# Interface changes in a minibinder designed against a DUF3006 protein

The target was a DUF3006 domain-containing protein from Eubacteriales, and its sequence may represent one domain of that protein.

Target sequence: MYYSVDALENGTARLVDDAGGSAFVPAADLPPGAAQGDVLEQRDGVWSAAPEETKRRKARAALLLQQILERKNAPGNGGSE

Starting binder, 82 residues: SEEEFMSLAESFVDVYQKLVRVPKSGLSREEKIAKLEKIRSKFLSIIASLDRPLPNEPMAVTIKVHIYENIALADKLLAALQ

Modelled complex:
Amino acid sequence: MYYSVDALENGTARLVDDAGGSAFVPAADLPPGAAQGDVLEQRDGVWSAAPEETKRRKARAALLLQQILERKNAPGNGGSE
Amino acid sequence: SEEEFMSLAESFVDVYQKLVRVPKSGLSREEKIAKLEKIRSKFLSIIASLDRPLPNEPMAVTIKVHIYENIALADKLLAALQ
Repeated sequence: MYYSVDALENGTARLVDDAGGSAFVPAADLPPGAAQGDVLEQRDGVWSAAPEETKRRKARAALLLQQILERKNAPGNGGSE
Repeated sequence: SEEEFMSLAESFVDVYQKLVRVPKSGLSREEKIAKLEKIRSKFLSIIASLDRPLPNEPMAVTIKVHIYENIALADKLLAALQ
């Protein structure tokens, strides 16, 4: 199960899981350097970084944003019949 | 909803395009400041909408990171126009 760091405020992190649930965790319990947008795993109650999944999700978001940008800049030539 | 998320992602891209065009524009200094302040406000509005209870979209968290990075860019451009 992957969790995303949604917010870090006042020593508390809000984590969002892939099913839409959320959890509040002390920031001290997170891996060092955890920041907004990082993906974490929980194993046996221990939080660890998932750097490959973090990178993969960043790439997916960048691709989505690029696809939106290209659609908005297209000269109307988007696969019409 | 996923449609709500996609609409917000599209709004971010629209505002992002406005942001990157400001330095190259022929606008006056005061006009650039006013436009950057509006852009910053629009970014904050999109973040507020993403903070509503949406169906879980892992990319919503990542999109907010992109928006905050662009708020920081807008703030740097505003500071440079002092």

The target site combined a helical face, from Arg57 to Asn73, with neighboring strands and loops that included Ser4, Asp6, Arg14 and Gln36. On the helix, nonpolar Ala61, Leu64, Leu65, Ile68 and Leu69 lay among lysines and arginines. The binder approached mainly through its first and third helices.

All structures and binding effects described here were computed, not measured. Each mutant was compared with the parent, meaning the best design up to that point.

## 1. F5I and E10R

Together, F5I and E10R had a neutral predicted effect, and the parent was retained. In binder helix 1, Ile5 only grazed target Leu64, against which phenylalanine had packed. Arg10 still lay against target Ile68 but lacked the glutamate's contact with Lys72 and salt bridge to Arg71. New interactions, including binder Ala9 against target Leu64, may have compensated.

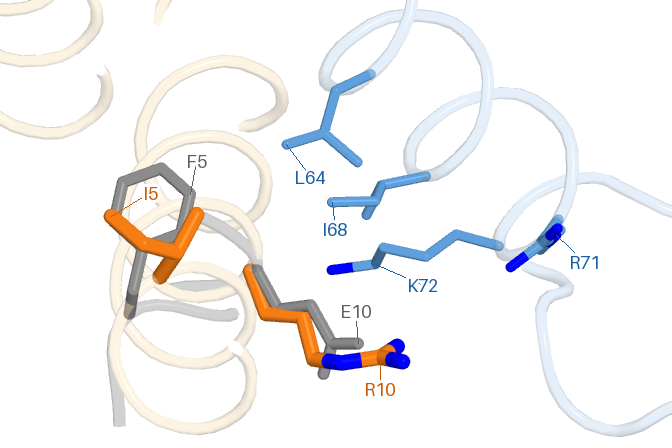
F5I and E10R near target Leu64, Ile68, Arg71 and Lys72, with old side chains in gray, new ones in orange and target residues in blue. Each close-up shows one of several predicted models, with close polar atoms joined by dashes; the text counts only contacts that most of the models share.

## 2. H66F

The predicted effect of H66F was positive, and this mutant became the parent. In binder helix 3, histidine had packed only against target Leu65, whereas phenylalanine also reached Lys58, Ala61 and Ala62. A larger, nonpolar ring probably suited the surface formed by the alanines, the leucine and the hydrocarbon portion of the lysine.

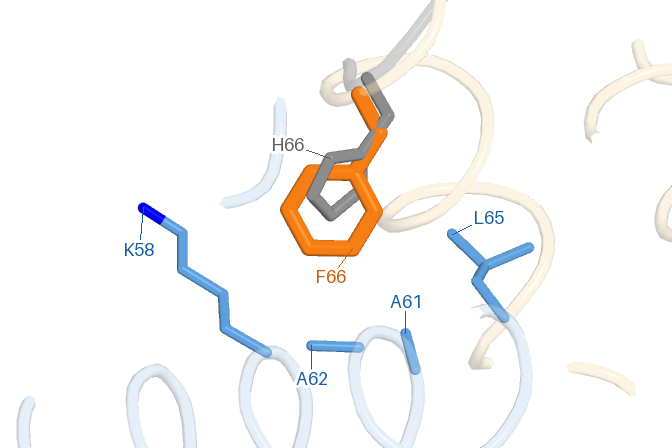
H66F with target Lys58, Ala61, Ala62 and Leu65.

## 3. V13L and Q17Y

Combining V13L with Q17Y gave a strongly negative predicted effect, and both were discarded. Binder Val13, in helix 1, had contacted target Leu65, Ile68, Leu69 and Lys72, but leucine kept only Leu65 and Ile68. Binder Tyr17 remained against target Leu69 without the glutamine's hydrogen bond to Asn73. Either larger side chain may have disturbed the fit between the helices.

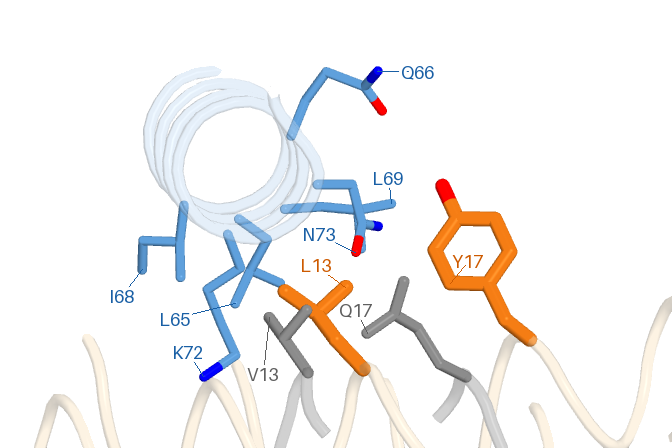
V13L and Q17Y with target Leu65, Ile68, Leu69, Lys72 and Asn73.

## 4. Y68H

Y68H was neutral in its predicted effect and was not adopted. The tyrosine in binder helix 3 had rested on Gln36 in a target loop, which the smaller histidine scarcely reached. This parent appeared to depend little on that contact.

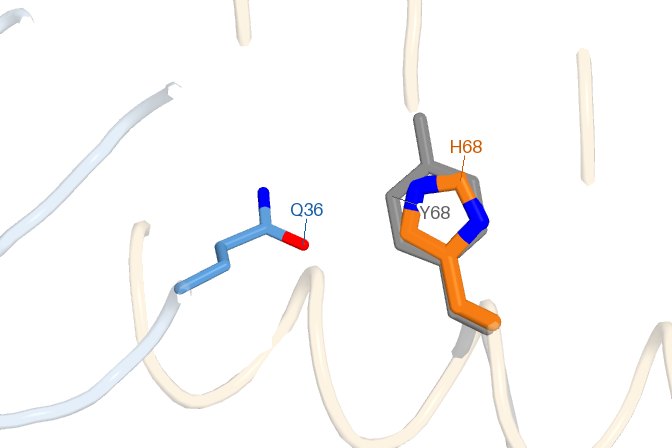
Y68H beside target Gln36.

## 5. T62F

For T62F, the predicted effect was large and positive, making this mutant the new parent. Threonine in binder helix 3 had contacted Lys58 and Ala61 of the target helix. Phenylalanine instead packed against Ser4, Gly37 and Val39 of the target strands and Arg57 of the helix. The ring probably filled a space between these elements that threonine was too small to occupy. The backbone of binder Val61 also gained a hydrogen bond to target Gln36, while binder Val65 lost contact with that residue.

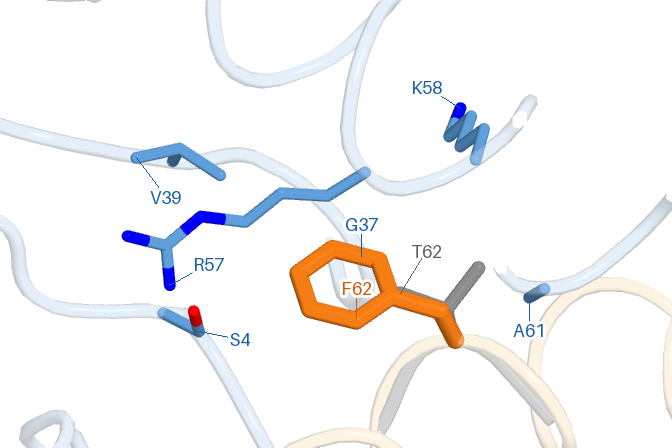
T62F with target Ser4, Gly37, Val39, Arg57, Lys58 and Ala61.

## 6. V61R

V61R had a strongly negative predicted effect and was rejected. Valine in binder helix 3 had packed on target Ser4 and Asp6. Arginine kept the Ser4 contact and formed a salt bridge with Asp6, but the backbone hydrogen bond to target Gln36 disappeared. Binder Phe62 also lost target Ser4 and Val39, suggesting that the long side chain disrupted nearby packing worth more than the new charge pair.

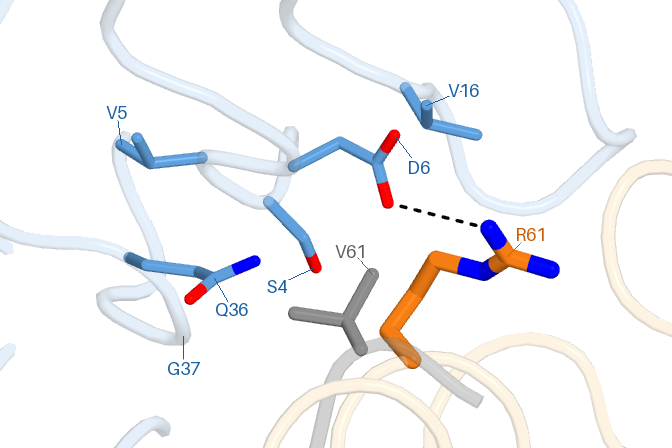
V61R with target Ser4, Asp6, Val16 and Gln36.

## 7. E10D

The predicted effect of E10D was negligible, so the parent stood. Glutamate in binder helix 1 had packed against target Ile68 and Lys72. The shorter aspartate gave up this packing but formed a salt bridge with Lys72, plausibly an even exchange.

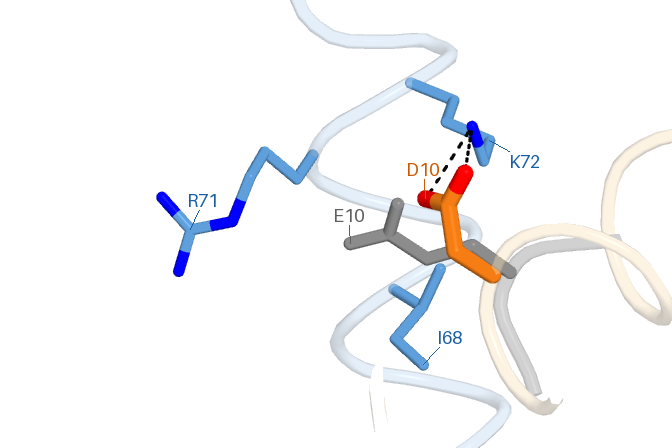
E10D with target Ile68, Arg71 and Lys72.

## 8. F5L and D14S

A large negative effect was predicted for F5L with D14S, and neither was kept. In binder helix 1, Leu5 preserved the contact with target Leu64. Binder Asp14 had packed and formed a salt bridge with target Lys72, whereas the short, uncharged serine made no stable contact. Losing that pair was a plausible cause, although D14S was not tested alone.

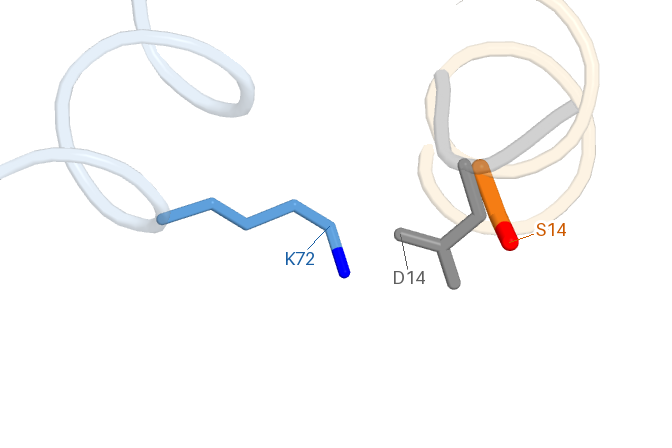
D14S beside target Lys72.

## 9. F5K and E10R

The pair F5K and E10R was strongly negative in predicted effect and was set aside. Binder Lys5 still packed on target Leu64, while binder Arg10 kept target Ile68 and lost Lys72. Both changes added positive charge opposite an already basic helix. E10R had been tolerated alongside F5I, which cast suspicion on the lysine, but the parent had changed since then.

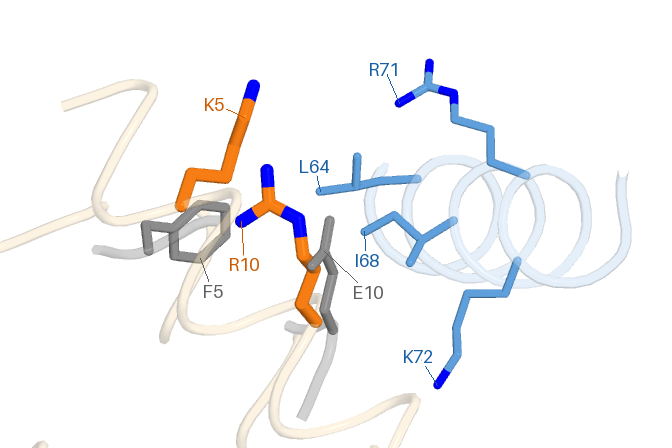
F5K and E10R with target Leu64, Ile68, Arg71 and Lys72.

## 10. Y68H

When Y68H was tested in the parent carrying Phe62, its predicted effect was negative, and tyrosine was retained. As in mutant 4, the binder histidine made only marginal contact with target Gln36. The tyrosine may have mattered more once T62F had altered the contacts around Gln36, although the local loss alone did not explain the differing outcomes.

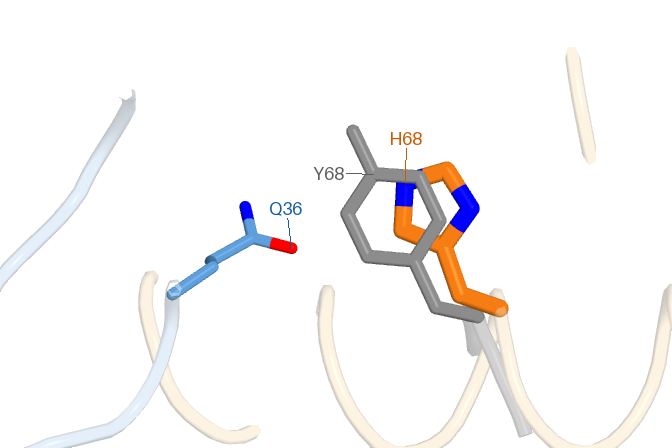
Y68H beside target Gln36.

## 11. F12K

F12K produced a large negative predicted effect and was not carried forward. Phenylalanine in binder helix 1 had packed against target Leu65. The mutant could not be placed on the target reliably, so no new contacts could be assigned. A charged side chain was probably ill suited to this nonpolar contact and may also have disturbed the binder's own packing.

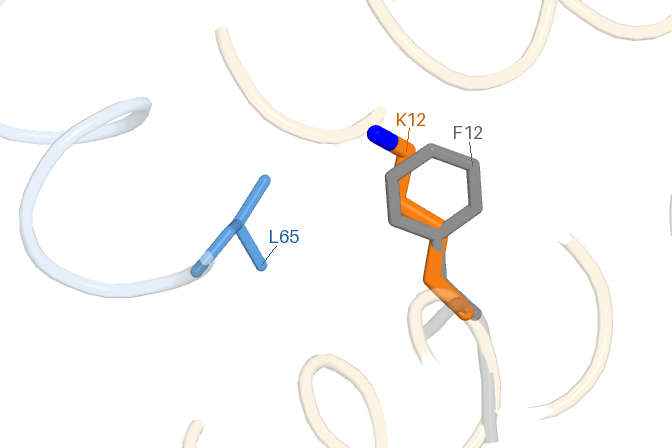
F12K beside target Leu65.

## 12. A9G

With A9G, the predicted effect was negative, and the parent remained. Both alanine and glycine, in binder helix 1, only brushed target Leu65 and Ile68. Farther away, binder Phe62 lost target Ser4 and Val39, and binder Asp14 no longer packed on target Lys72. Glycine tends to destabilize helices, so the cost may have been indirect.

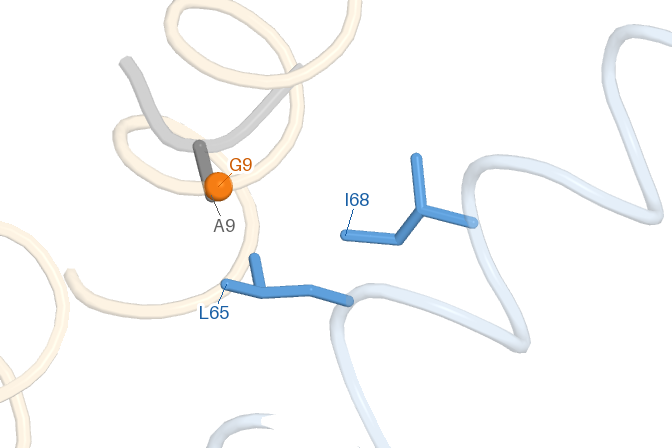
A9G with target Leu65 and Ile68.

## 13. I63V

I63V left predicted binding essentially unchanged and was not adopted. Isoleucine in binder helix 3 had packed on target Leu65, while the shorter valine lay at the limit of contact with Ala61 and Leu65. Binder Phe12, Val13 and Phe66 also covered Leu65, perhaps making the lost carbon dispensable.

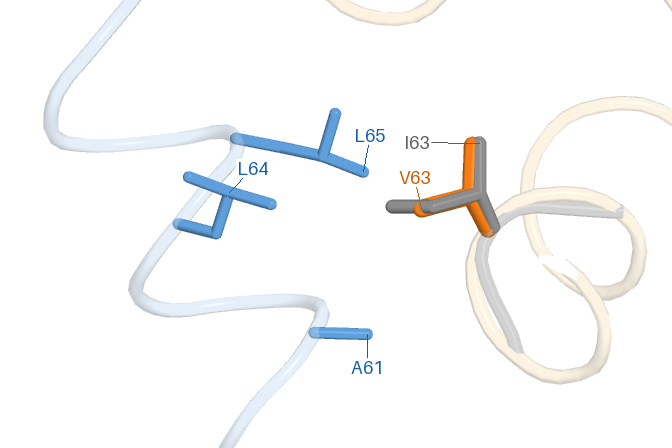
I63V with target Ala61, Leu64 and Leu65.

## 14. P58M

The prediction for P58M was negative, and proline was kept. Near the start of binder helix 3, it had lightly touched target Asp17 and Asp18. Methionine packed on target Arg57, but binder Lys64 lost a hydrogen bond to the backbone of target Asp6. Proline often suits the first turn of a helix, and its rigidity may have been more useful than the added contact.

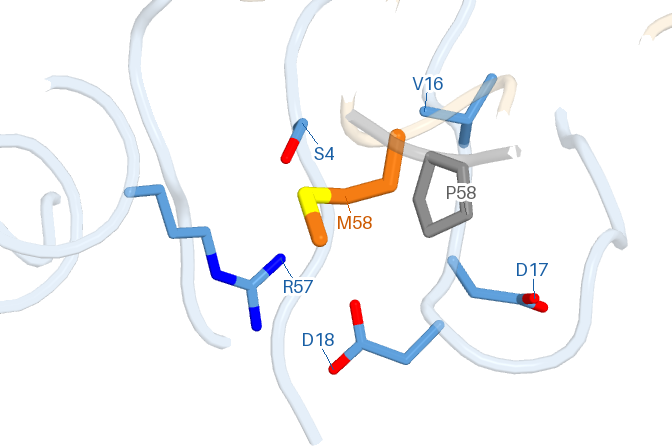
P58M with target Val16, Asp17, Asp18 and Arg57.

## 15. M59A and F66M

M59A and F66M together had a strongly negative predicted effect, and both were dropped. In binder helix 3, Met59 had contacted target Arg60 and Ala61, but alanine reached only Ala61. Binder Met66 kept target Ala62 and Leu65 while losing the ring's contact with Ala61. Both changes reduced coverage of the target helix, and their contributions could not be separated.

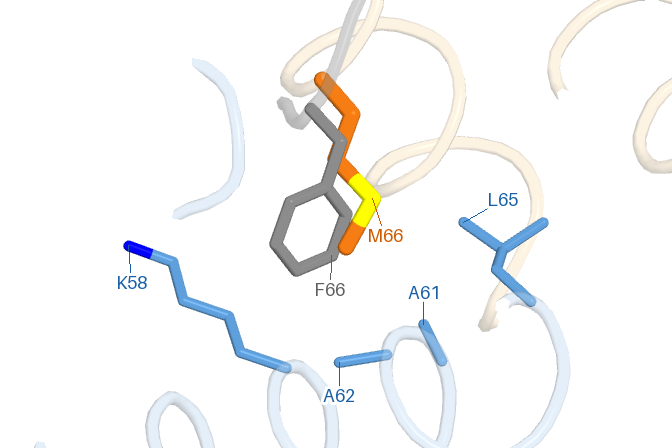
F66M with target Lys58, Ala61, Ala62 and Leu65.

## 16. E10Q and P58R

For E10Q combined with P58R, the predicted effect was strongly negative, leaving the parent in place. Binder Gln10 preserved packing on target Ile68 and Lys72 but carried no charge. Unlike the proline, binder Arg58 engaged target Asp18 closely, through packing, a salt bridge and a hydrogen bond to its backbone. These gains did not explain the result. Removing the proline, as in mutant 14, or the negative charge may have been responsible.

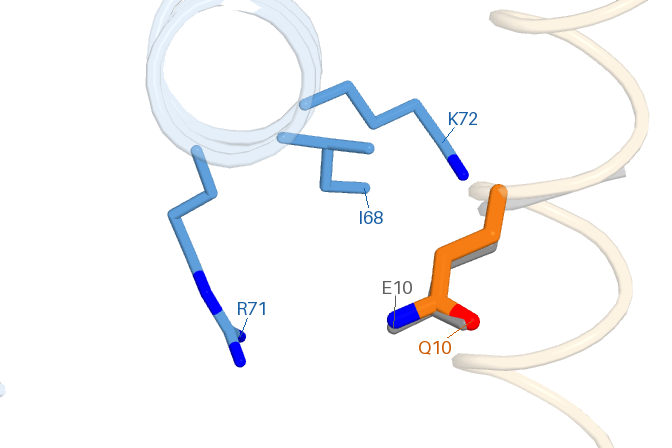
E10Q with target Ile68, Arg71 and Lys72.

## 17. D14P

D14P was predicted to have a large negative effect and was discarded. The binder aspartate's packing and salt bridge with target Lys72 vanished, and proline made no lasting contact. Hydrogen bonds from binder Gln17 to target Asn73 and from binder Val61 to target Gln36 were also lost. Proline probably distorted helix 1, adding to any cost of removing the charge.

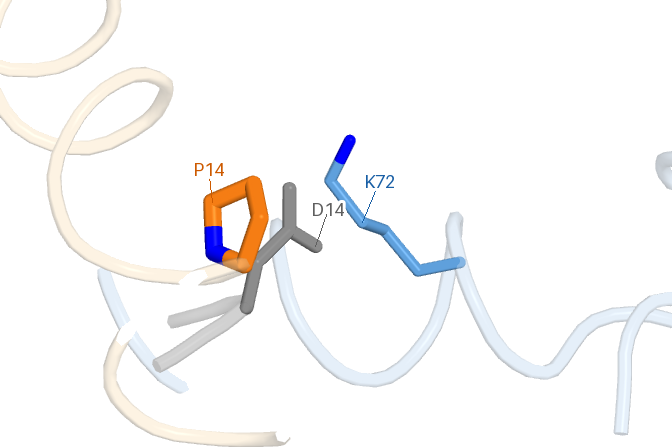
D14P beside target Lys72.

## 18. N56S

The predicted effect of N56S was strongly negative, so asparagine stayed. In the binder loop before helix 3, it had only skimmed target Ala19 and Gly20. Serine gained a hydrogen bond to target Arg14, yet binder Phe62 lost target Ser4, and binder Asp14 lost its packing on target Lys72. The asparagine may have helped shape the loop, since its direct contacts did not account for so large an effect.

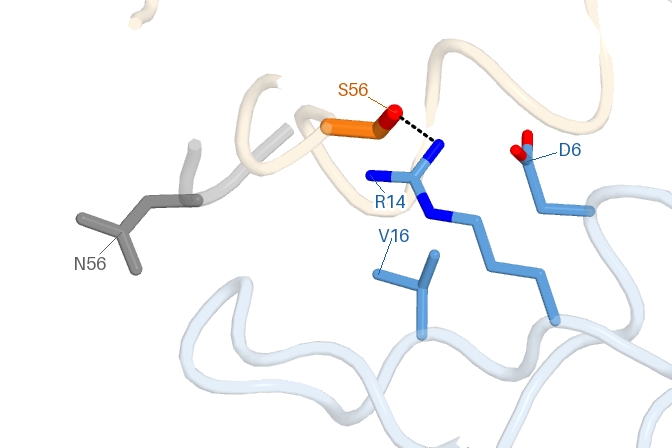
N56S with target Asp6, Arg14 and Val16, the old binder being superimposed on the new pose.

## 19. P53E and K76R

P53E with K76R had a positive predicted effect, and both were carried forward. Neither binder position, in helices 2 and 3 respectively, contacted the target consistently before or after. However, the binder loop gained hydrogen bonds from the Pro55 backbone and Asn56 to target Arg14, and from Asn56 to the backbone of target Gly20. Binder Lys64 lost its hydrogen bond to the backbone of target Asp6. The loop may have settled into a better position, but neither change could be credited alone.

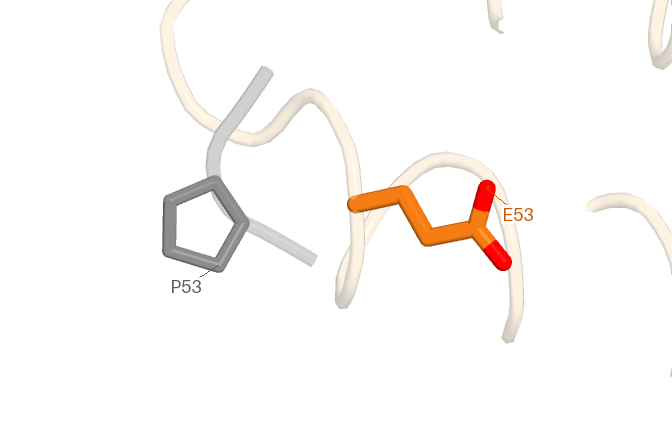
P53E, with the old binder superimposed on the new pose and no target residue near enough to be drawn.

## Final design

Mutant 19 was the best design overall, carrying P53E, T62F, H66F and K76R. Its predicted binding was much better than that of the starting binder, and its interface was modelled with confidence.

Final binder: SEEEFMSLAESFVDVYQKLVRVPKSGLSREEKIAKLEKIRSKFLSIIASLDRELPNEPMAVFIKVFIYENIALADRLLAALQ

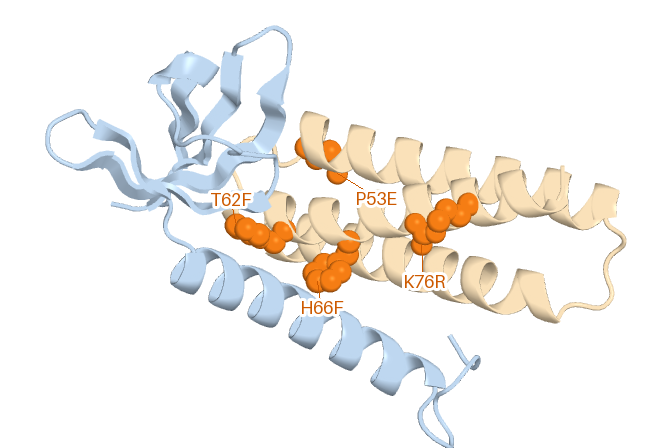
The final complex, with the target in pale blue, the binder in pale orange and side chains that differ from the start as orange spheres.

## What the target favored

The predictions favored aromatic side chains at two positions in binder helix 3: Phe62, between the target's strands and Arg57, and Phe66, over target Ala61, Ala62 and Leu65. Nearby, they favored compact Val61 and, with Phe62 present, Tyr68 against target Gln36. In binder helix 1, Phe12 and Val13 covered the target's leucine-rich face, with Asp14 paired to target Lys72 and Gln17 bonded to target Asn73. Support for Val13, Gln17 and Met59 came only from paired changes. Binder position 10 tolerated either acidic residue, and position 63 either isoleucine or valine.

The predictions disfavored glycine or proline within binder helix 1, lysine at position 12 and possibly position 5, and the tested replacements of Asn56 and Pro58 around the start of helix 3. Arginines that gained salt bridges at binder positions 58 and 61 appeared only in poorer mutants. Overall, the models favored close nonpolar packing, bordered by complementary polar groups and supported by intact helices and a well-placed loop.